# Side-chain replacements in an antibody Fv against a bacterial toxin

The target is a bacterial toxin, or possibly one domain of it.

Target sequence: MEKKDIDKPEKSNTIVYTIRWNPTKSARLKRIRGVSFEEIIHTKLLYICDHPSRNDQQVFIFDYKGYIWAVPFVIDSEGIFLKTLYPSRKFKKIYKKG

The site spans several strands, their adjoining loops and helical segments, one near the C terminus. The binder is an antibody Fv comprising heavy-chain (HC) and light-chain (LC) variable domains.

Starting design: VH: EVQLVQSGAEVKKPGESLKISCKGSGYTFSDGVIGWVRQMPGKGLEWMGDIILPLDETYYSEKFKVQVTISADKSISTAYLQWSSLKASDTAMYYCARTSLRNFIAGIYWGQGTLVTVSS VL: DIVMTQTPLSLSVTPGQPASISCRSSQSLLPLPNFNLAHWYLQKPGQSPQLLIYEASNRFEGVPDRFSGSGSGTDFTLKISRVEAEDVGVYYCMQFFLIPLTFGQGTKVEIK

Predicted structure:
């Protein structure tokens, strides 16, 4: 049962995030794309931006293993949930051009 | 040295349009991020939105999304903030600020500000 | 939106004495290990804001070492070990974790 957030403390300023993901998806990403969520969250964070097509999501941008990776995420009552990861050609042009 | 030079102060009437500018120098303008920040008289700072120049993508605070347009002309290293119809409540100081993508430092350098006065 | 709450909003300091400004965020600004996504700025009278401290604790180049930042997660502190006349102005914390980027209300620092 998901927690209802209408009674979320009025700006208590004590919310601590946890980082979560689907473990089966992480294993699949490691097989298919060579990088897991367990790995990517400890790498160099370069940027955070809005998701280009999904208004309820934002995207972490990381530098890892010679590629620039995009990791879409959402925030819910339990913290940060990582959706997927993929190499970003757009951000590679920004960070790897020189 | 990195510099952001903004266009001069503006005095306008409600309903008029306005486009103010921010010209960058001392770095590769087209590789950067330019943000716009509003400071109403006697008030604090409010982020309005960013343009990520390498992507030609803009991100707005929801508060400002329908009120202003952020754009740029990379050929002259200039970002713009534009209103189609000014209101008296738009009277404020407007700053442009650069976000460093290399070090992920938001607001690393700031322009001198453009005072916009809208009075009937 | 992440709310950044500064205390105090105004501070009068005897020259040479320390000053401390607190900033609390409504959500953790440490979304990943070792990445506190908060900055501190100073706006001197009649000037544009200038960066003082990036990522909670790193002093920007050219900033005197009497300025220091600390804190993690939701609670951040800016300290001035010995306030000088040139330190007067309004100090802002800012988060850059989630869009929209948000500033604290500002803390006005004056000399007694």
């Amino acid at each position: 049962m998901e927690k209802k957030d209408i009674d979320k403390p009025e700006k208590s300023n004590t919310i601590v995030y946890t980082i979560r993901w689907n473990p089966t998806k992480s294993a699949r990403l490691k097989r298919i794309r060579g990088v897991s969520f367990e790995e990517i969250i400890h790498t160099k964070l370069l940027y955070i931006c809005d998701h280009p097509s999904r208004n309820d999501q934002q995207v972490f941008i990381f530098d890892y293993k010679g590629y620039i990776w995009a990791v879409p995420f959402v925030i819910d009552s339990e913290g940060i949930f990582l959706k997927t990861l993929y190499p970003s050609r757009k951000f590679k042009k920004i960070y790897k051009k020189g | 040295e990195v510099q952001l030079v903004q266009s001069g102060a503006e005095v306008k009437k409600p309903g008029e349009s306005l486009k103010i500018s921010c010209k960058g120098s001392g770095y590769t303008f087209s590789d950067g991020v330019i943000g716009w920040v509003r400071q109403m008289p006697g008030k604090g700072l409010e982020w309005m939105g960013d343009i990520i120049l390498p992507l030609d993508e803009t991100y707005y605070s929801e508060k400002f999304k329908v009120q202003v347009t952020i754009s740029a002309d990379k050929s002259i290293s200039t970002a713009y903030l534009q209103w189609s119809s000014l209101k008296a409540s738009d009277t404020a100081m407007y700053y442009c600020a650069r976000t460093s993508l290399r070090n992920f430092i938001a607001g690393i350098y700031w322009g001198q500000g453009t005072l916009v006065t809208v009075s009937s | 939106d992440i709310v950044m709450t500064q205390t105090p909003l105004s501070l009068s300091v005897t020259p040479g004495q320390p000053a401390s400004i607190s900033c609390r965020s409504s959500q953790s600004l440490l979304p990943l290990p070792n990445f506190n996504l908060a900055h501190w700025y100073l706006q001197k009278p009649g000037q544009s804001p200038q960066l003082l401290i990036y990522e909670a604790s790193n002093r920007f180049e050219g900033v005197p070492d009497r300025f220091s930042g600390s804190g993690s997660g939701t609670d951040f502190t800016l300290k001035i070990s010995r306030v000088e006349a040139e330190d007067v102005g309004v100090y802002y914390c800012m988060q850059f974790f989630l869009i929209p980027l948000t500033f604290g209300q500002g803390t006005k620092v004056e000399i007694k």

Numbering is sequential along each chain. Binder residues are labelled HC or LC, and all others belong to the target. All structures and outcomes are computational predictions rather than measurements, and real binding may differ. Each variant is made from and compared with the current lead, initially the starting design.

## 1. HC position 54

This variant carries tyrosine in place of HC Pro54, whose contacts are unknown because the starting design has no reliable placement on the target. The variant shows poorer predicted binding and is dropped. Its placement is also uncertain, so contacts offer no explanation.

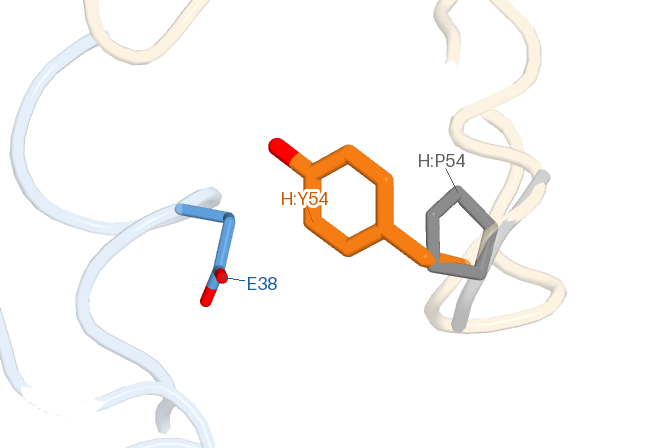
Tyrosine (orange) in place of HC Pro54 (gray), with target Glu38 (blue) and the old binder laid onto the new pose. Throughout, dashed lines are the polar contacts of just the one model drawn; the text counts only contacts that most of the models share.

## 2. HC position 31 and LC position 98

Leucine in place of HC Asp31 accompanies valine in place of LC Leu98, neither original residue having assignable contacts. Relative to the current lead, the pair weakens the modelled association and is discarded. The binding geometry remains unresolved, and the two effects cannot be separated.

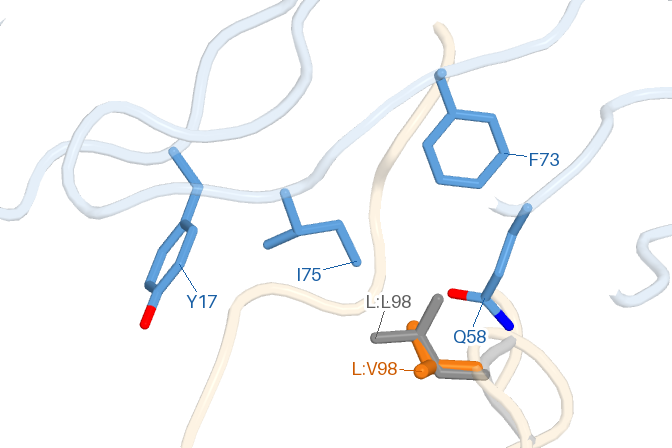
Valine in place of LC Leu98, with target Tyr17, Gln58, Phe73 and Ile75.

## 3. LC position 99

Arginine is introduced in place of LC Ile99, a CDR-L3 residue with no defined partners. As a result, considerable predicted affinity is gained, and this variant becomes the current lead. The arginine hydrogen-bonds to Tyr47 and forms a salt bridge with Asp50. Its long, charged side chain probably helps locate the binder through polar interactions that isoleucine cannot make.

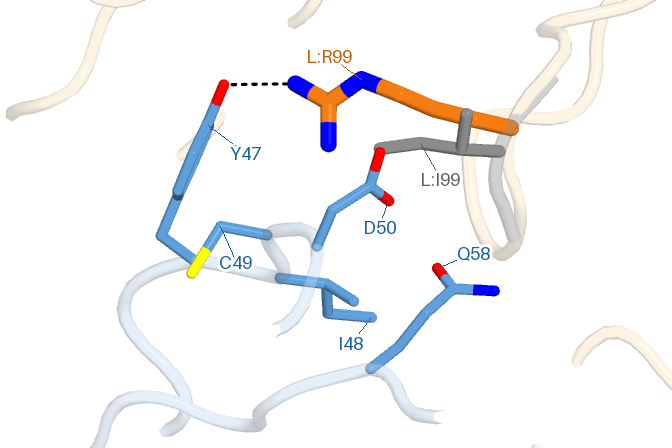
Arginine in place of LC Ile99, with target Tyr47, Ile48, Cys49, Asp50 and Gln58.

## 4. HC positions 102 and 104

CDR-H3 receives aspartate in place of HC Arg102, which grazes Tyr95, and tyrosine in place of HC Phe104, which lies along Leu45 through Ile48. Together they are expected to raise affinity, and both are carried forward.

The aspartate makes a backbone hydrogen bond with Lys44, the tyrosine preserves the ring's packing, and LC Leu98 now meets Gln58. Removing a positive charge near Lys44 may help, although neither replacement is tested alone.

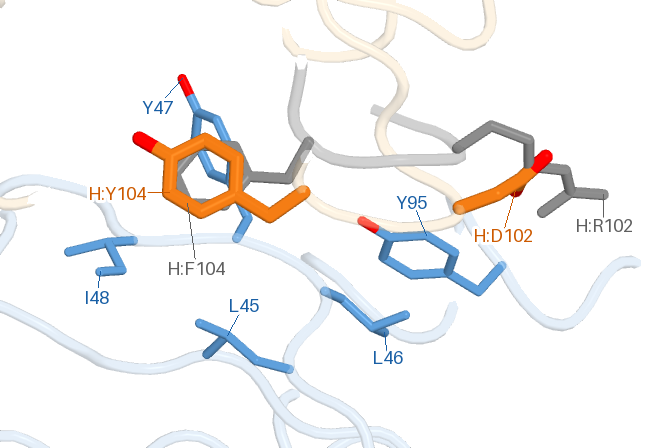
Tyrosine in place of HC Phe104 and aspartate in place of HC Arg102, with target Leu45 through Ile48 and Tyr95.

## 5. HC position 33 and LC position 33

This variant has isoleucine in place of HC Val33, which contacts Tyr47, and methionine in place of LC Pro33, which rests against Ile41 and His42. The complex is likely much looser than with the current lead, which is retained.

Isoleucine still reaches Tyr47, but methionine finds no stable partner. LC Thr74 gains contact with Ile15, while HC Asp102 loses its bond to Lys44 and HC Tyr104 leaves Leu46 and Ile48. These scattered changes suggest a shift of the binder, which either replacement could cause.

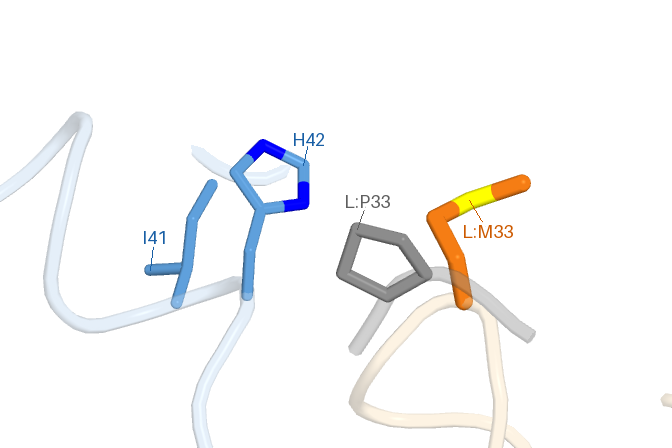
Methionine in place of LC Pro33, with target Ile41 and His42.

## 6. HC positions 102 and 104

Glutamate stands in place of HC Asp102, the partner of Lys44, and leucine in place of HC Tyr104, which covers Leu45 through Ile48. The binder is now predicted to bind less readily, and neither is kept.

Glutamate makes no lasting contact, and leucine misses Ile48. HC Val33 also loses Tyr47, and LC Pro33 loses Ile41. The sparser interface may explain the decline, without showing which replacement is responsible.

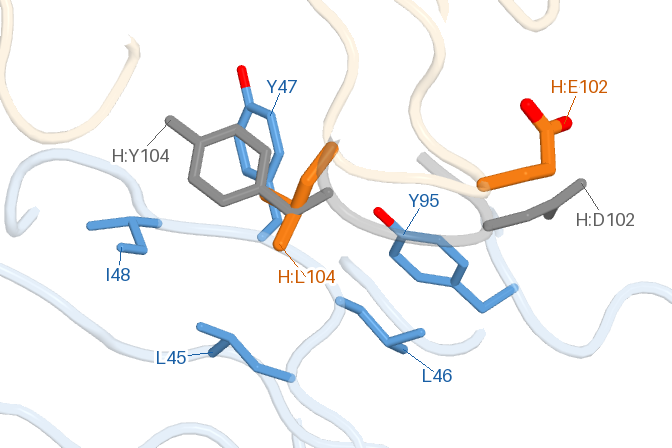
Leucine in place of HC Tyr104 and glutamate in place of HC Asp102, with target Leu45 through Ile48 and Tyr95.

## 7. HC position 101

Isoleucine is tested in place of HC Leu101, which packs against Tyr47 and Tyr95 and makes a backbone hydrogen bond with the latter. The variant shows essentially unchanged predicted binding and is not adopted. Those contacts all persist, suggesting that either isomer fits. Elsewhere, LC Leu98 leaves Gln58, and the salt bridge from LC Arg99 to Asp50, absent in the current lead, returns.

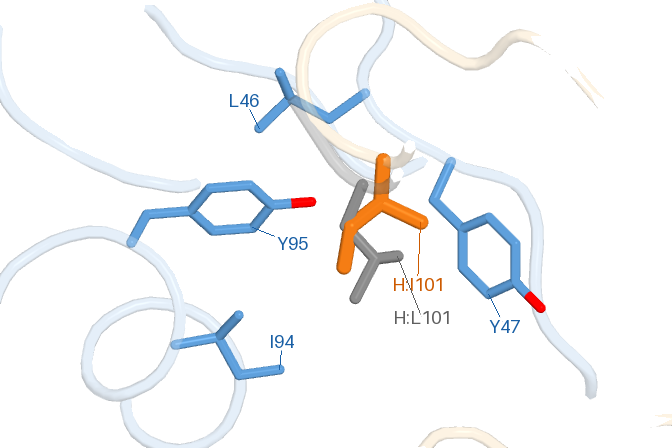
Isoleucine in place of HC Leu101, with target Leu46, Tyr47, Ile94 and Tyr95.

## 8. LC position 97

The replacement is leucine in place of LC Phe97, whose ring sits against Ile48, Phe73 and Ile75. Relative to the current lead, it greatly weakens the computed association and is rejected.

Leucine contacts Ile80 instead, while LC Gln27 loses its hydrogen bond to Tyr17 and LC Leu32 separates from Phe60. Hydrophobicity alone seems insufficient here: the broad ring probably spans these strand residues and helps position neighbouring CDR-L1.

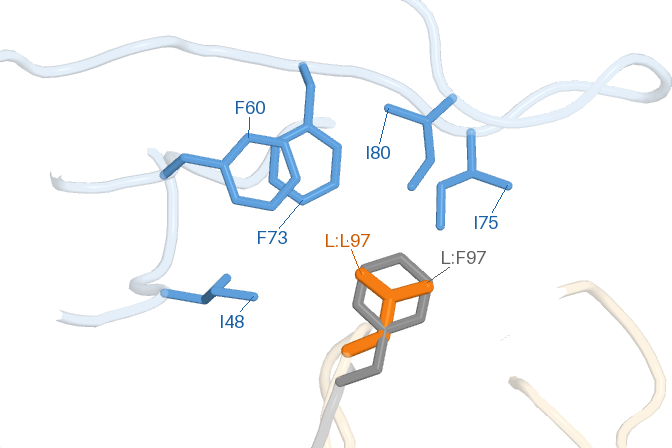
Leucine in place of LC Phe97, with target Ile48, Phe60, Phe73, Ile75 and Ile80.

## 9. HC position 55 and LC position 33

This variant combines tryptophan in place of HC Leu55, which lies against Lys90, Phe91 and Ile94, with tyrosine in place of LC Pro33, which contacts Ile41 and His42. As a result, much predicted affinity is lost, and the current lead stands. The binder can no longer be placed reliably. Either bulky ring might crowd the helix facing it, but no contacts are available to confirm this.

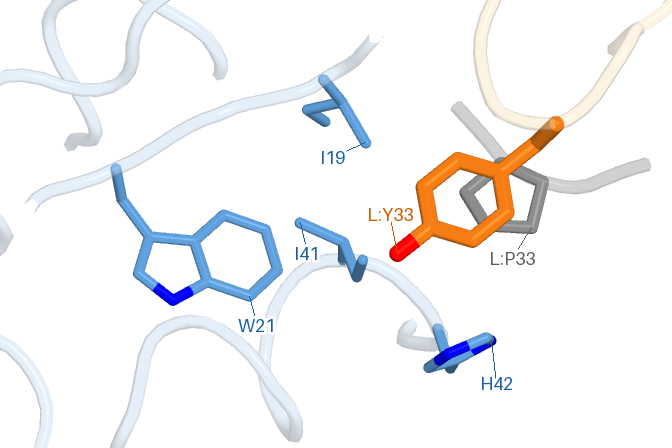
Tyrosine in place of LC Pro33, with target Ile19, Trp21, Ile41 and His42 and the variant laid onto the earlier design's pose.

## 10. LC position 96

Methionine is put in place of LC Phe96, which only brushes Ile48. This replacement is expected to lower affinity and is not kept. Methionine is similarly marginal to the interface, and LC Leu98 loses Gln58. Direct contacts explain little, though the ring may support the shape of CDR-L3.

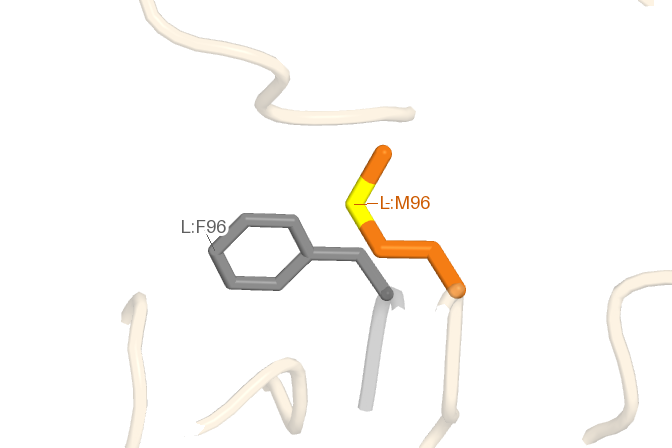
Methionine in place of LC Phe96, with no target residue close enough to be drawn.

## 11. HC positions 54 and 102 and LC position 27

The replacements are leucine in place of HC Pro54, serine in place of HC Asp102 and asparagine in place of LC Gln27. The original residues contact Ile94, Lys44 and Tyr17, respectively. The complex is likely about as tight as with the current lead, which stays.

All those partners remain, asparagine adds Ile15, and HC Ile52 meets Phe91. Serine keeps the hydrogen bond to Lys44, plausibly because a backbone interaction does not strictly require aspartate.

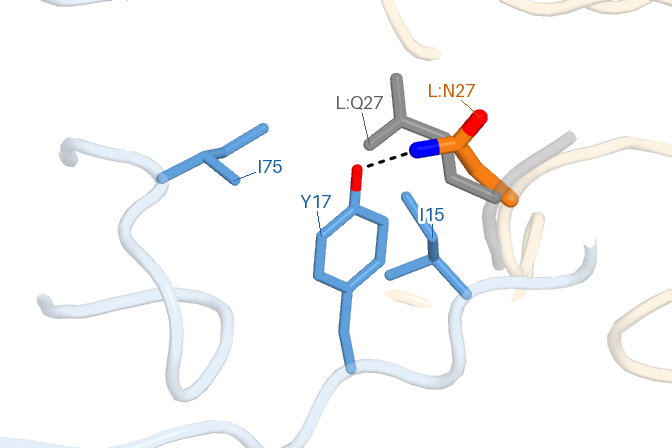
Asparagine in place of LC Gln27, with target Ile15, Tyr17 and Ile75.

## 12. HC position 104 and LC positions 33 and 99

Leucine in place of HC Tyr104 joins isoleucine in place of LC Pro33 and lysine in place of LC Arg99. The originals respectively cover Leu45 through Ile48, contact Ile41 and His42, and hydrogen-bond to Tyr47. The binder is now predicted to engage the target less readily, and the set is dropped.

Leucine misses Ile48, isoleucine has no consistent contact, and lysine merely skirts Tyr47, Asp50 and Gln58. LC Phe97 gains Tyr17, but HC Val33, HC Asp102 and LC Leu32 lose interactions. Positive charge alone apparently does not reproduce arginine's bonding, although the decline cannot be assigned to one replacement.

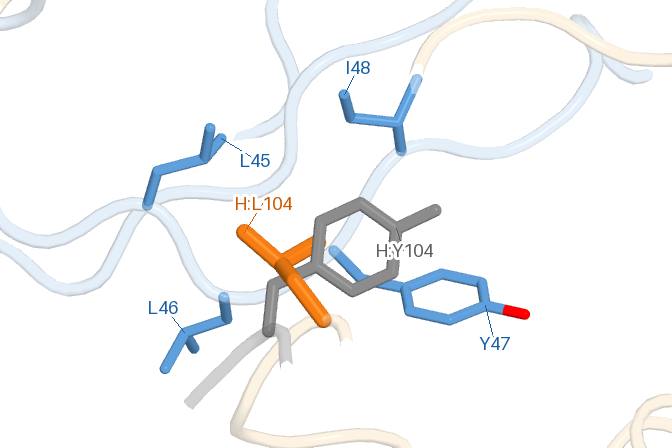
Leucine in place of HC Tyr104, with target Leu45 through Ile48.

## 13. LC position 35

This variant has tyrosine in place of LC Phe35, which lightly touches Leu45. It shows better predicted binding and becomes the current lead.

Tyrosine packs against Leu45 and hydrogen-bonds to its backbone. LC Arg99 regains its salt bridge with Asp50, while LC Leu98 leaves Gln58. The added hydroxyl probably helps by satisfying an exposed backbone group while preserving the aromatic ring.

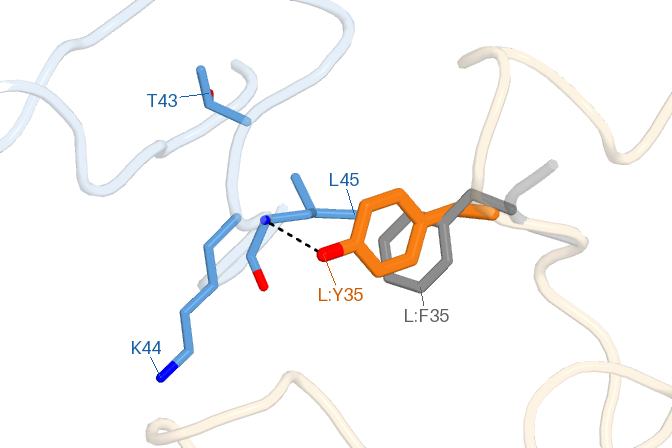
Tyrosine in place of LC Phe35, with target Thr43, Lys44 and Leu45.

## 14. HC position 104

Leucine in place of HC Tyr104, which spans Leu45 through Ile48, is now tested alone. Predicted affinity is neither appreciably gained nor lost, and tyrosine is retained.

Leucine keeps all but Ile48. HC Val33 and HC Ile52 leave Tyr47, HC Asp102 trades Lys44 for Tyr95, and LC Ser28 gains possibly compensating hydrogen bonds to Ile15 and Tyr17. The declines in variants 6 and 12 may therefore stem from the accompanying replacements, although the current lead has since changed.

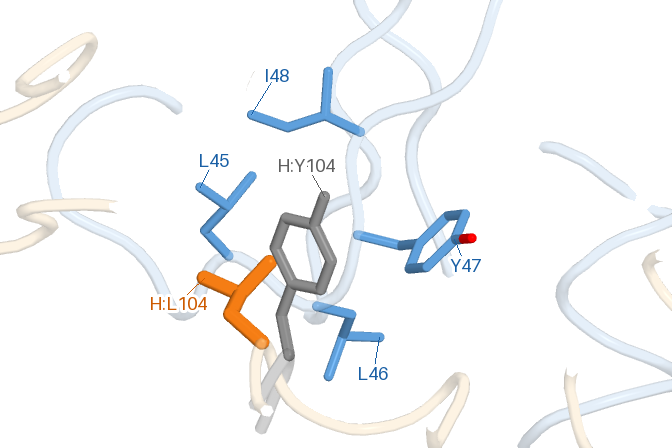
Leucine in place of HC Tyr104, with target Leu45, Leu46, Tyr47 and Ile48.

## 15. HC position 54 and LC positions 30 and 101

Leucine in place of HC Pro54, which contacts Ile94, accompanies histidine in place of LC Leu30 and tyrosine in place of LC Leu101, both previously without regular target contact. The combination is expected to raise affinity and becomes the current lead.

Leucine retains Ile94, while histidine just reaches Tyr17 and tyrosine grazes Ile48. LC Pro33 gains Ile19 and LC Leu98 regains Gln58, but LC Phe97 loses Phe60 and LC Arg99 its salt bridge. These exchanges give no clear explanation, and no single replacement can be credited.

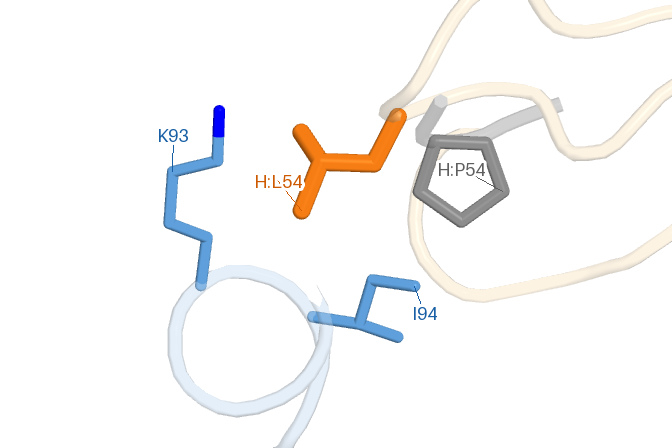
Leucine in place of HC Pro54, with target Lys93 and Ile94.

## 16. HC position 103

Tyrosine is introduced in place of HC Asn103, which scarcely contacts Lys44. The complex is likely no tighter or looser than with the current lead, so asparagine stays. The ring rests against Lys44, and LC Arg99 gains a hydrogen bond to the Ile48 backbone. Packing against a flexible lysine may contribute little.

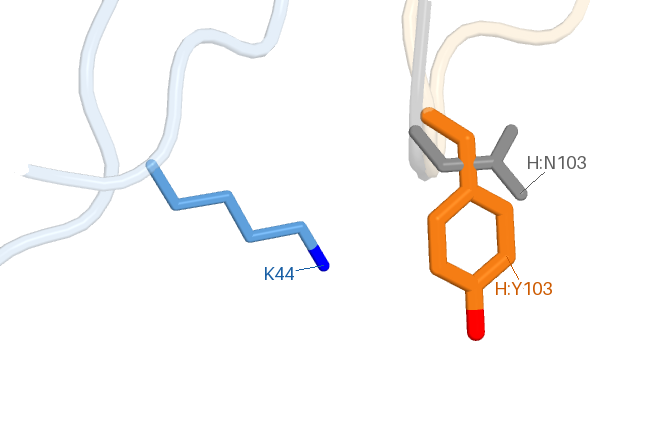
Tyrosine in place of HC Asn103, with target Lys44.

## 17. HC position 55 and LC position 99

This variant carries glutamine in place of HC Leu55, which contacts Lys90, Phe91 and Ile94, and valine in place of LC Arg99, which hydrogen-bonds to Tyr47. The binder is now predicted to bind far less readily, and both are discarded.

Glutamine lies against Lys93 and Ile94, while valine hardly reaches Asp50 and Gln58. HC Glu57 loses its salt bridge with Lys90, HC Leu101 its bond to Tyr95, and HC Val33 its contact with Tyr47. New contacts from HC Asp50 and HC Ile52 apparently fail to compensate. Losing either leucine's hydrophobic fit or arginine's polar reach could contribute.

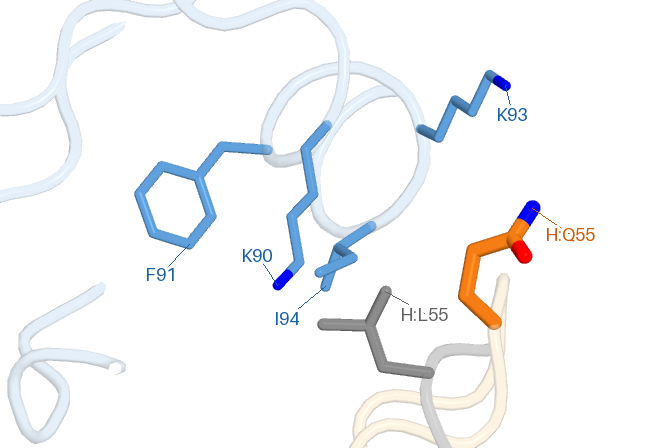
Glutamine in place of HC Leu55, with target Lys90, Phe91, Lys93 and Ile94.

## 18. HC position 31

Glutamate is tested in place of HC Asp31, which skims Ile94. The variant shows about the same predicted binding and is not adopted. The longer side chain packs against Lys97 and forms a salt bridge with it. Such pairing near a chain end may barely repay the cost of ordering and desolvating both partners.

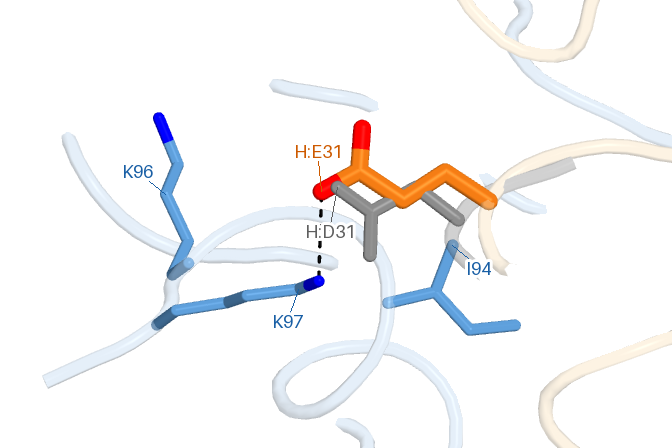
Glutamate in place of HC Asp31, with target Ile94, Lys96 and Lys97.

## The resulting design

Variant 15 ranks best overall, with a confidently modelled interface and far better predicted binding than the start. It carries HC Leu54, HC Asp102, HC Tyr104, LC His30, LC Tyr35, LC Arg99 and LC Tyr101.

Final design: VH: EVQLVQSGAEVKKPGESLKISCKGSGYTFSDGVIGWVRQMPGKGLEWMGDIILLLDETYYSEKFKVQVTISADKSISTAYLQWSSLKASDTAMYYCARTSLDNYIAGIYWGQGTLVTVSS VL: DIVMTQTPLSLSVTPGQPASISCRSSQSLHPLPNYNLAHWYLQKPGQSPQLLIYEASNRFEGVPDRFSGSGSGTDFTLKISRVEAEDVGVYYCMQFFLRPYTFGQGTKVEIK

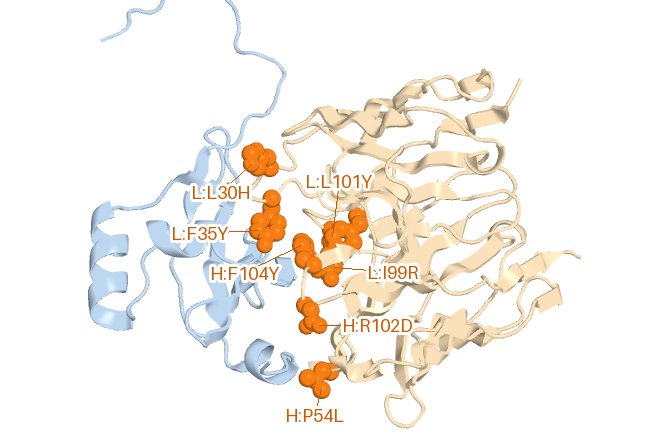
The whole final complex, with the target pale blue, the binder pale orange and side chains that differ from the start as orange spheres.

## What the predictions favor

The predictions favor hydrophobic packing supported by well-placed hydrogen bonds. The clearest preferences are LC Arg99 for bonding to Tyr47, aromatic LC Phe97 against Ile48, Phe73 and Ile75, and LC Tyr35 for reaching the Leu45 backbone. Phenylalanine is also preferred to methionine at LC position 96.

Around these, LC Leu32 and LC Pro33 cover the Ile41 region, while HC Leu54, HC Leu55 and HC Leu101 surround Ile94, and HC Glu57 pairs with Lys90. HC position 101 accepts leucine or isoleucine, and HC position 104 can accept tyrosine or leucine.

The predictions disfavor leucine at LC position 97 and an aliphatic residue at LC position 99. Replacing LC Pro33 with larger residues, or making HC Leu55 bulky or polar, also appears unfavorable, though that evidence comes only from combined replacements. Added contacts with Lys44 or Lys97 bring no evident gain in predicted affinity.